The target is a MoaD/ThiS family protein from Chloroflexota, one of a family of small sulfur carriers. The site is a strand and the loop that follows it, together with a neighbouring helical surface that mixes hydrophobic and charged side chains.

Target sequence: MTVRFTGELRSLAGQGSMLLSLEEGATLRDAIVAAGELASPAFAEQAIRPFLEGKPGVPLLLLNRRLCSGSELDRMVGEGDVVAFVLPMEGG

The binder is a nanobody (VHH) that starts as: QVQLVETGGGSVQAGDSLTLSCAASERISDFLRMGWYRQVPGKEREPVAALYRGIITPNYADSVEGRFTISRDNAKNTMYLRMSSLKPEDTAVYYCAAGGLDDPFGGFPYWGQGTQVTVSS

All structures and binding effects here are computed, not measured, and may be mistaken. Numbering is sequential along each chain and follows no antibody scheme, and every mutation is in the binder.

At the start, the binder's CDR2 loop lies along the target, with backbone hydrogen bonds from G54 to target E23 and from I56 to target S21. In CDR1, R33 forms a salt bridge with target E37. In CDR3, D103 pairs with target R49, while F105 rests against target V33, E37, A44, I48, R49 and L52. This design is the first running best.

What happens when R33→L/G54→I/P104→I/F105→Y alters all three CDRs at once? The modelled interface deteriorates sharply, and the candidate has no reliable placement on the target. Leucine cannot replace the salt bridge from R33 to target E37, and tyrosine adds a hydroxyl to a ring in partly hydrophobic surroundings. Either could matter, as could the two isoleucines, but their effects cannot be separated.

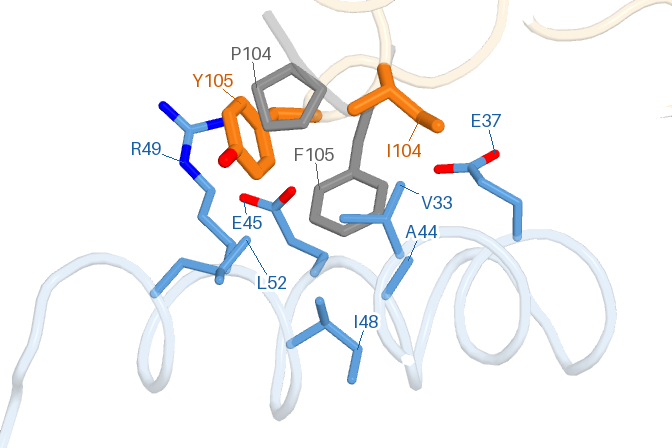
Binder F105→Y/P104→I is shown near target V33, E37, I48 and R49, with old side chains gray, new ones orange and target residues blue. Dashes in these pictures mark polar contacts in a single prediction; the description keeps to bonds found in a majority of the models.

How does R53→K/G54→D in CDR2 fare? It brings a large predicted loss. R53 only grazes target D30, and lysine keeps its charge. G54, however, bonds to the backbone of target E23, so aspartate there would approach an acidic patch. Repulsion is a plausible cause, though the candidate's position is too uncertain to show it.

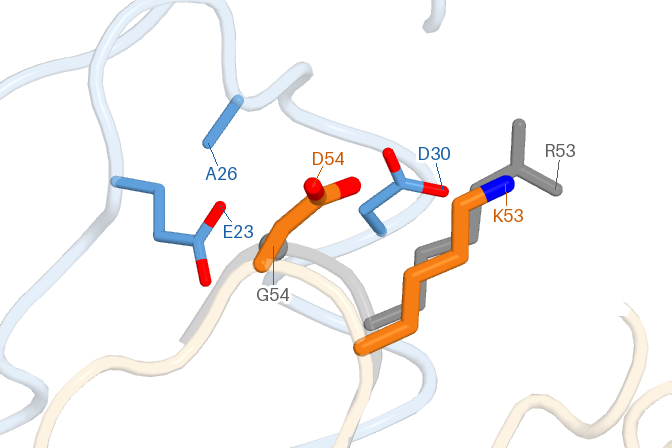
Binder G54→D/R53→K is shown with target E23, A26 and D30.

Does Y52→L/I55→K/I56→V/F105→L help or hurt? It is expected to hurt badly, and no dependable complex emerges. All four original residues supply packing, including Y52 against target L38 and I55 against target L20 and A34. Shrinking three side chains and charging the fourth probably erodes the nonpolar contact of both CDR2 and CDR3.

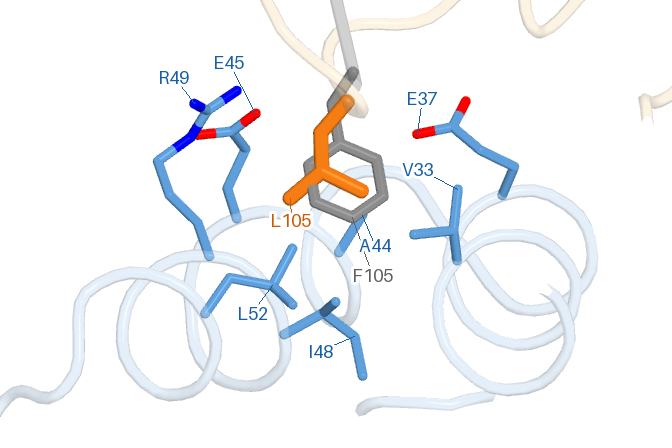
Binder F105→L is shown among target V33, E37, A44, I48, R49 and L52.

What about Y52→S/I55→K, which stays within CDR2? The modelled interaction gets much weaker, with no settled binding mode. Serine removes the ring that meets target L38, and lysine again puts a charge where target L20 and A34 offer only hydrocarbon. Changing these two positions is thus enough to upset the model even with F105 intact.

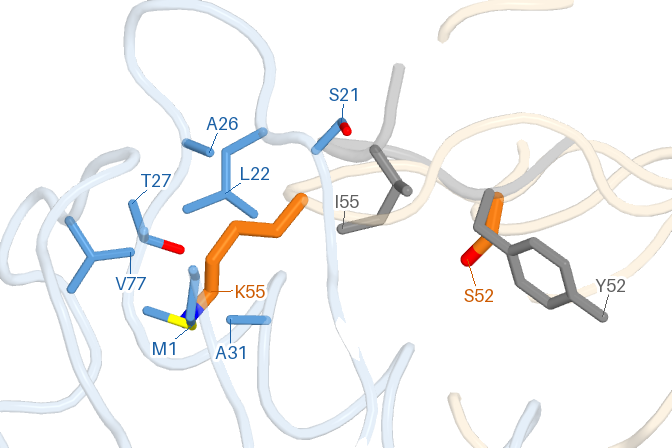
Binder I55→K/Y52→S is laid onto the earlier design's pose, with target S21, L22, A26 and A31.

What follows from Y52→W/I55→R/I56→V/G106→N? The set is predicted to be strongly deleterious, leaving the binder's position uncertain. Position 52 stays aromatic but grows, and CDR3 gains a side chain where G106 skims target E37. This is another candidate with a positive charge replacing the packing of I55, a suggestive pattern, although that change never appears alone.

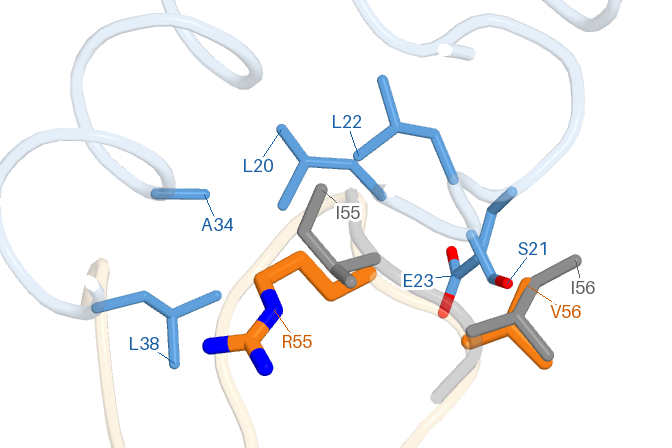
Binder I55→R/I56→V appears beside target L20, S21, E23, A34 and L38.

How does the CDR2 pair I56→S/T57→N compare? The modelled interface improves, and this candidate becomes the running best. S56 gives up isoleucine's packing against target S21 and L22, but keeps the backbone pairing with S21, still touches E23 and adds a hydrogen bond to the S21 backbone. N57 hydrogen-bonds to target S21 as threonine did, and also rests against it. Small polar side chains seem to suit this exposed stretch of target backbone, though the two mutations share the credit.

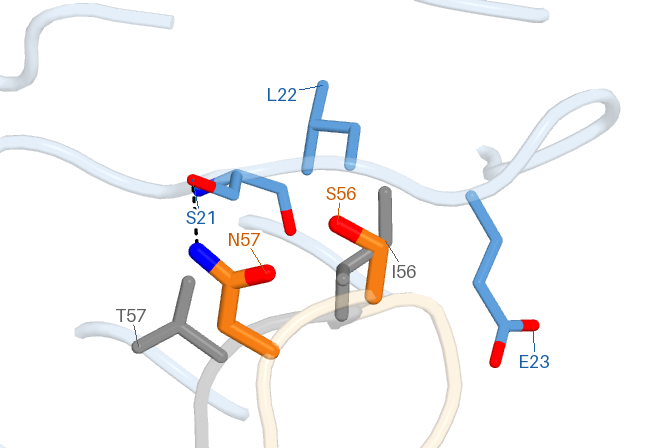
Binder I56→S/T57→N is drawn alongside target S21, L22 and E23.

With S56 and N57 carried forward, what does S56→G/G106→S do? The result is a large predicted loss, without a trustworthy arrangement of the two proteins. Glycine removes the hydroxyl that bonds to the backbone of target S21 and makes CDR2 more flexible. Serine at 106 may also crowd CDR3 or change the way it turns.

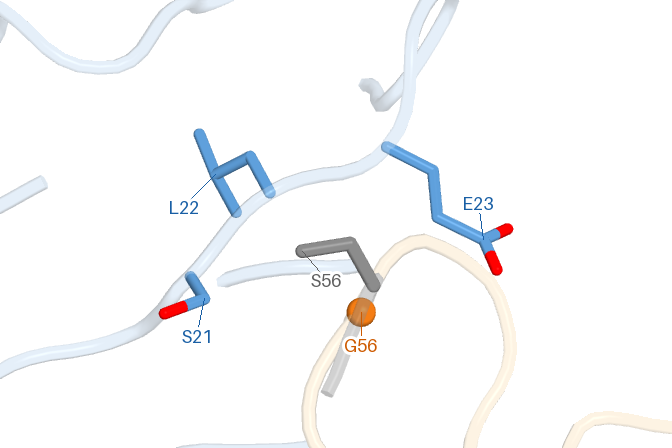
Binder S56→G is shown next to target S21, L22 and E23.

What is the effect of I55→V/F105→P, one mutation each in CDR2 and CDR3? It is predicted to be beneficial, and both join the running best. V55 keeps contact with target A34 but no longer reaches L20. P105 sits against target A44, E45 and R49, giving up phenylalanine's contacts with V33, E37, I48 and L52.

The interface also shifts elsewhere. Binder R53 gains a salt bridge with target D30, and binder L32 meets target V33. N57 trades its earlier contacts with target S21 for a hydrogen bond to the backbone of target L19, while D103 loses its salt bridge with target R49. Smaller side chains and a stiffer CDR3 may let the whole binder settle more favorably.

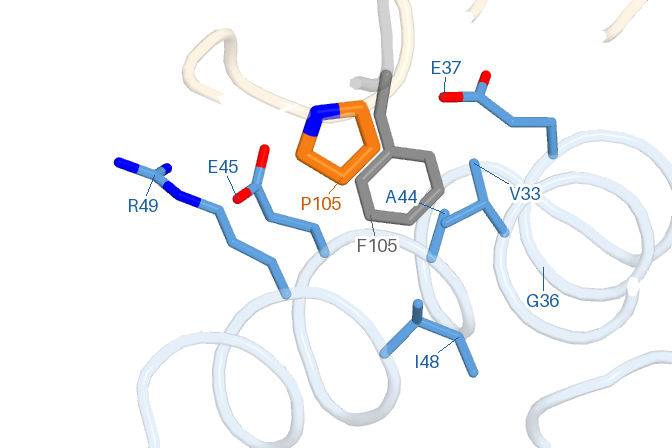
Binder F105→P is shown with target V33, E37, A44, E45 and R49.

Where does Y52→K/N57→Y/N59→R/P105→D lead? The modelled interface deteriorates greatly, and the binder finds no clear orientation. In the running best, Y52, N57 and N59 all touch target L38, so two positive charges would now flank a hydrophobic residue. Tyrosine is unlikely to reproduce the bonds from N57 to the target backbone, and D105 would face acidic target E45.

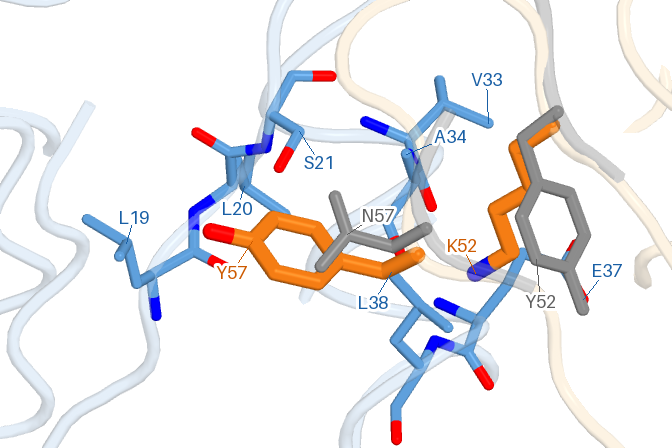
Binder Y52→K/N57→Y is laid onto the earlier design's pose, near target L19, L20, S21, E37 and L38.

What comes of L32→A/G100→R/P104→R/G107→S in CDR1 and CDR3? There is a predicted gain, and all four mutations enter the running best. Direct contacts do not explain it. A32 loses leucine's contact with target V33, positions 100 and 107 make no lasting contact before or after, and R104 only brushes target E45 and R49, as proline did. Loop shape or longer-range attraction to the acidic site might contribute.

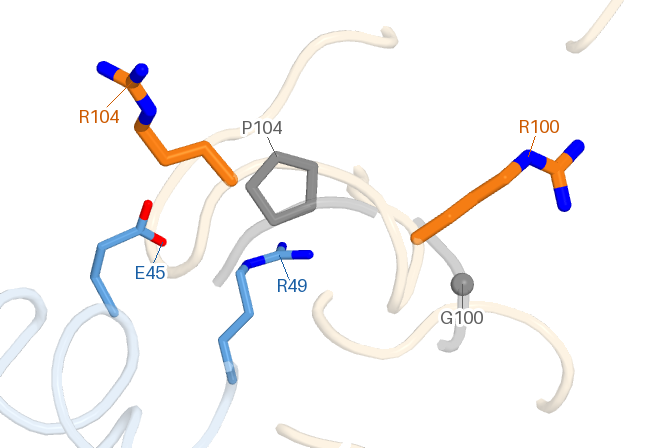
Binder P104→R/G100→R is shown with target E45 and R49.

On this background, how does P105→D/G106→S in CDR3 perform? It is expected to hurt severely, and the complex is no longer well defined. P105 lies against target A44, E45 and R49, while the G106 backbone hydrogen-bonds to target E37. Aspartate removes the rigid ring and adds charge near target E45, and serine may disturb the geometry behind the hydrogen bond.

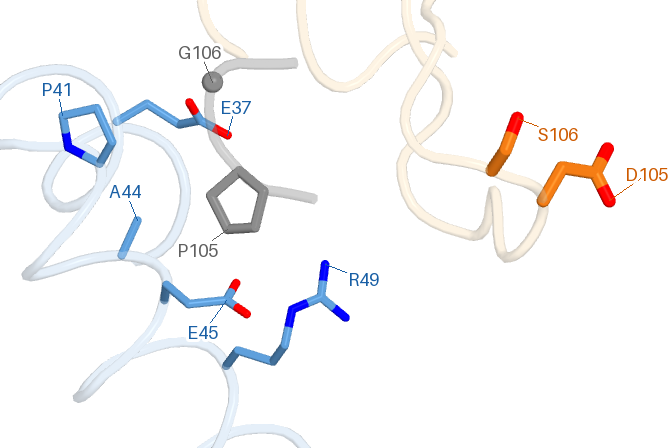
Binder P105→D/G106→S is laid onto the earlier design's pose, beside target E37, A44, E45 and R49.

What if the proline stays and its neighbours change, as in R104→T/G106→L? The modelled interaction gets far weaker, and no convincing placement remains. R104 has only marginal contact to lose, so suspicion falls on leucine, whose bulk may keep the loop's backbone away from target E37. An indirect role for the arginine remains possible.

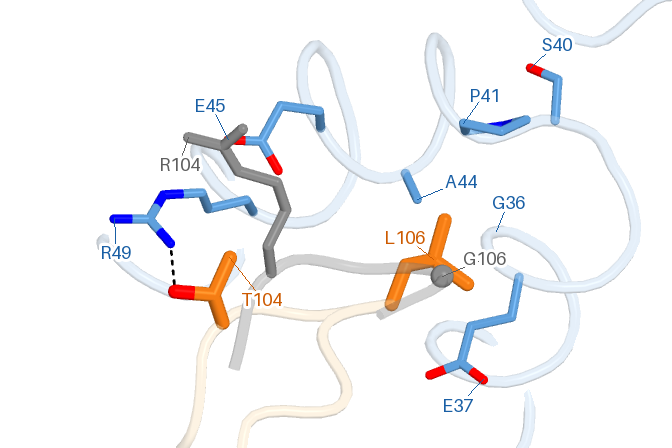
Binder G106→L/R104→T appears with target E37, S40, P41, E45 and R49.

Back in CDR2, what does Y52→I/N59→F bring? It brings a large predicted loss and an unresolved binding mode. Y52 spans target A34, E37 and L38, whereas N59 now scarcely reaches L38. Both replacements are hydrophobic, so that property alone is insufficient. Branched isoleucine may fail to cover the same surface as a flat ring, or phenylalanine may be too large at 59.

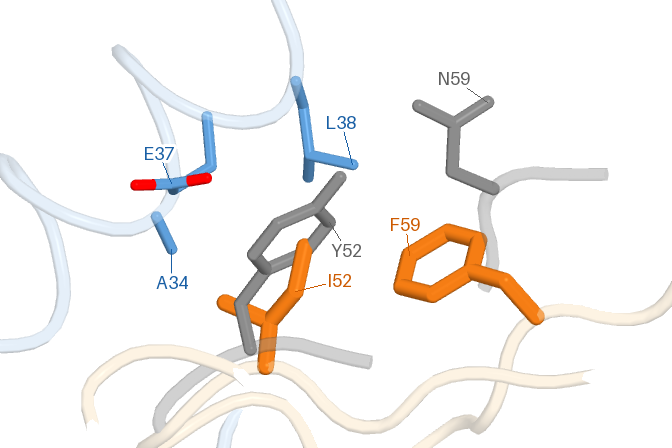
Binder Y52→I/N59→F is drawn with target A34, E37 and L38.

How does Y52→R/G54→Y turn out? It is predicted to be strongly deleterious, although the local contacts look attractive. R52 still touches target A34 and L38 and forms a salt bridge with E37. Y54 retains the backbone bond to target E23 and adds packing against G25, A26 and D30, while binder L101 reaches target R29.

The costs appear elsewhere: framework R72 loses its salt bridge with target E23, N57 leaves target L38, and P105 leaves target E45. Accommodating the new side chains may shift the binder out of a better overall fit.

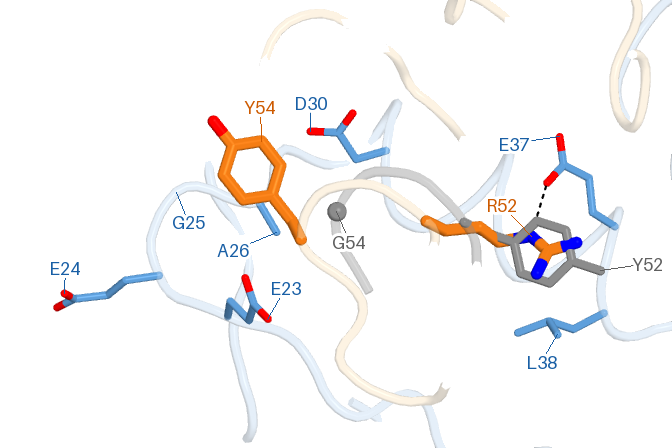
Binder G54→Y/Y52→R is shown among target E23, G25, A26, D30, E37 and L38.

What is the result of R53→Y/N59→W? The modelled interface deteriorates markedly, and the binder cannot be placed with confidence. Tyrosine lacks the charge that pairs R53 with target D30, and tryptophan may not fit where N59 just reaches target L38. Either CDR2 mutation could be responsible.

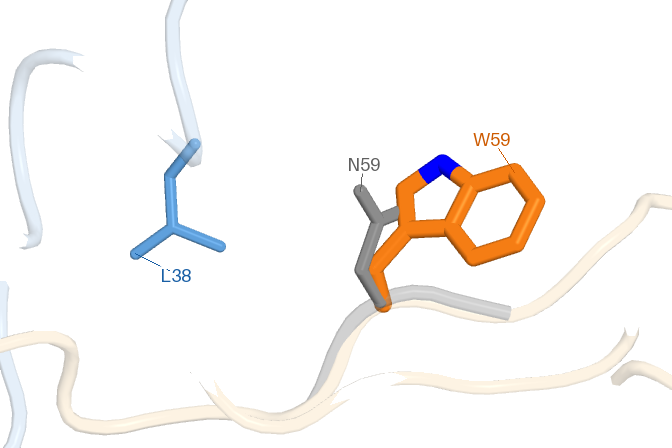
Binder N59→W is laid onto the earlier design's pose, next to target L38.

How does R53→F/S56→G/P58→R/L101→T compare with the running best? The predicted loss is large. F53 only skims target D30 and A34, with the salt bridge gone. G56 keeps the backbone pairing with target S21 but lacks serine's extra bond, and Y52 loses contact with target A34. Meanwhile, T101 still meets target V33, and position 58 stays peripheral. The missing polar interactions at 53 and 56 are therefore the likeliest causes.

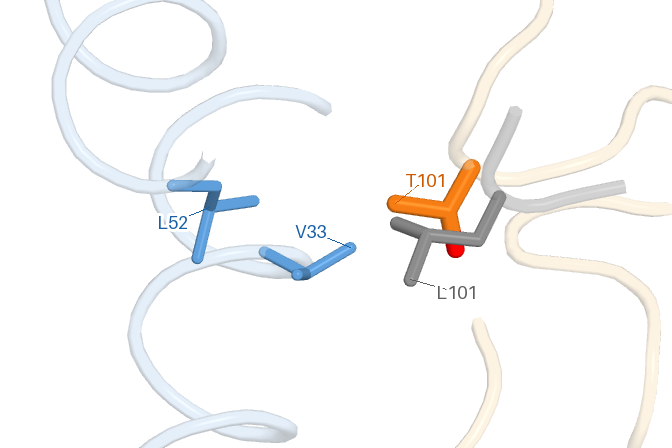
Binder L101→T is shown with target V33 and L52.

What does S56→P/N57→K do to the design? It is expected to hurt greatly, and it yields no credible complex. Proline has neither a backbone NH nor a hydroxyl to offer target S21. Lysine is long and charged, and probably cannot mimic N57, which bonds to the backbone of target L19 and S21 while nestling against L20 and L38.

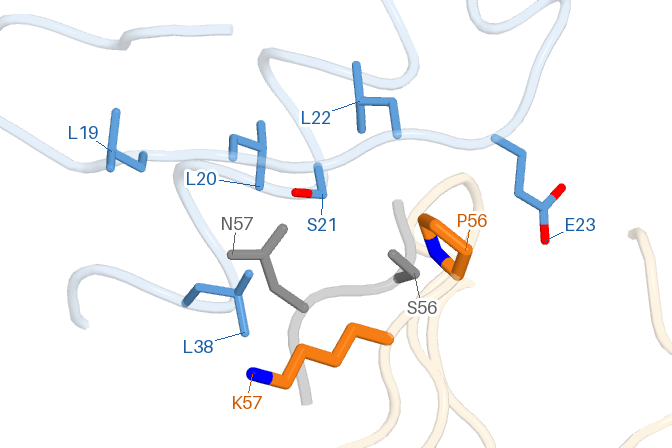
Binder S56→P/N57→K appears alongside target L19, L20, S21 and L38.

What about P58→A/F108→Y, in CDR2 and CDR3? The pair is predicted to be neutral, and the running best stays as it is. P58 makes only glancing contact with target L38, and alanine has no steady contact. Neither aromatic residue at 108 engages the target. Both positions seem peripheral enough to tolerate these modest changes.

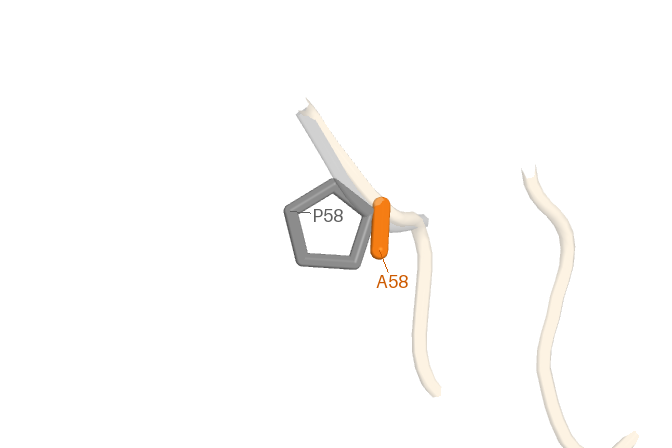
Binder P58→A is shown with no target residue close enough to be drawn.

How does G54→I/S56→D/D102→G/D103→P fare? The modelled interaction gets much weaker, and its geometry becomes uncertain. Isoleucine adds bulk where G54 bonds to target E23, and aspartate lacks the hydroxyl that S56 offers the backbone of target S21. In CDR3, D102 hardly contacts target R49, but the D103 backbone bonds to it, and a glycine and a proline could reshape that segment. No single cause is isolated.

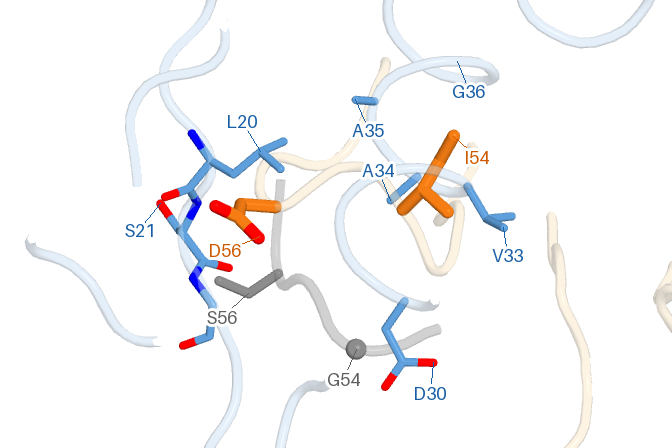
Binder G54→I/S56→D is laid onto the earlier design's pose, near target L20, S21, D30 and A34.

The overall best design carries L32→A/I55→V/I56→S/T57→N/G100→R/P104→R/F105→P/G107→S. It shows a large predicted gain over the start, and its interface is modelled with confidence.

Final sequence: QVQLVETGGGSVQAGDSLTLSCAASERISDFARMGWYRQVPGKEREPVAALYRGVSNPNYADSVEGRFTISRDNAKNTMYLRMSSLKPEDTAVYYCAAGRLDDRPGSFPYWGQGTQVTVSS

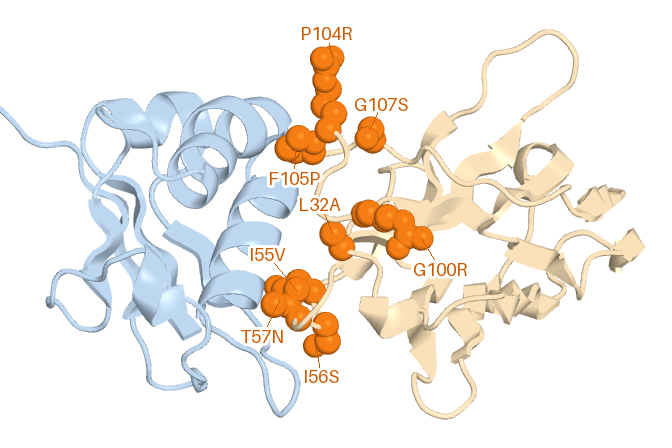
The whole final complex is shown with the target pale blue, the binder pale orange and the side chains that differ from the start as orange spheres.

The predictions favor a binder whose CDR2 follows the target's backbone from L19 to E23. That means glycine at 54 and compact hydrogen-bonding residues, serine and asparagine, at 56 and 57. Beside them, tyrosine at 52 covers target A34, E37 and L38, and a modest hydrophobic residue such as valine at 55 meets target A34. Binder arginines at 33, 53 and 72 complement target E37, D30 and E23, respectively. In CDR3, the favored arrangement has L101 against target V33, proline at 105 against the helical surface, and backbone hydrogen bonds from D103 to target R49 and from G106 to target E37.

The predictions disfavor candidates that remove R33 or R53, replace Y52, put a positive charge at 55 or aspartate at 105, or add side chains at G54 or G106. The same holds for glycine, proline or aspartate at 56 and for large residues at 57 or 59. Because every candidate combines mutations, these preferences are inferences, but together they favor close backbone fit and matched charges over added bulk.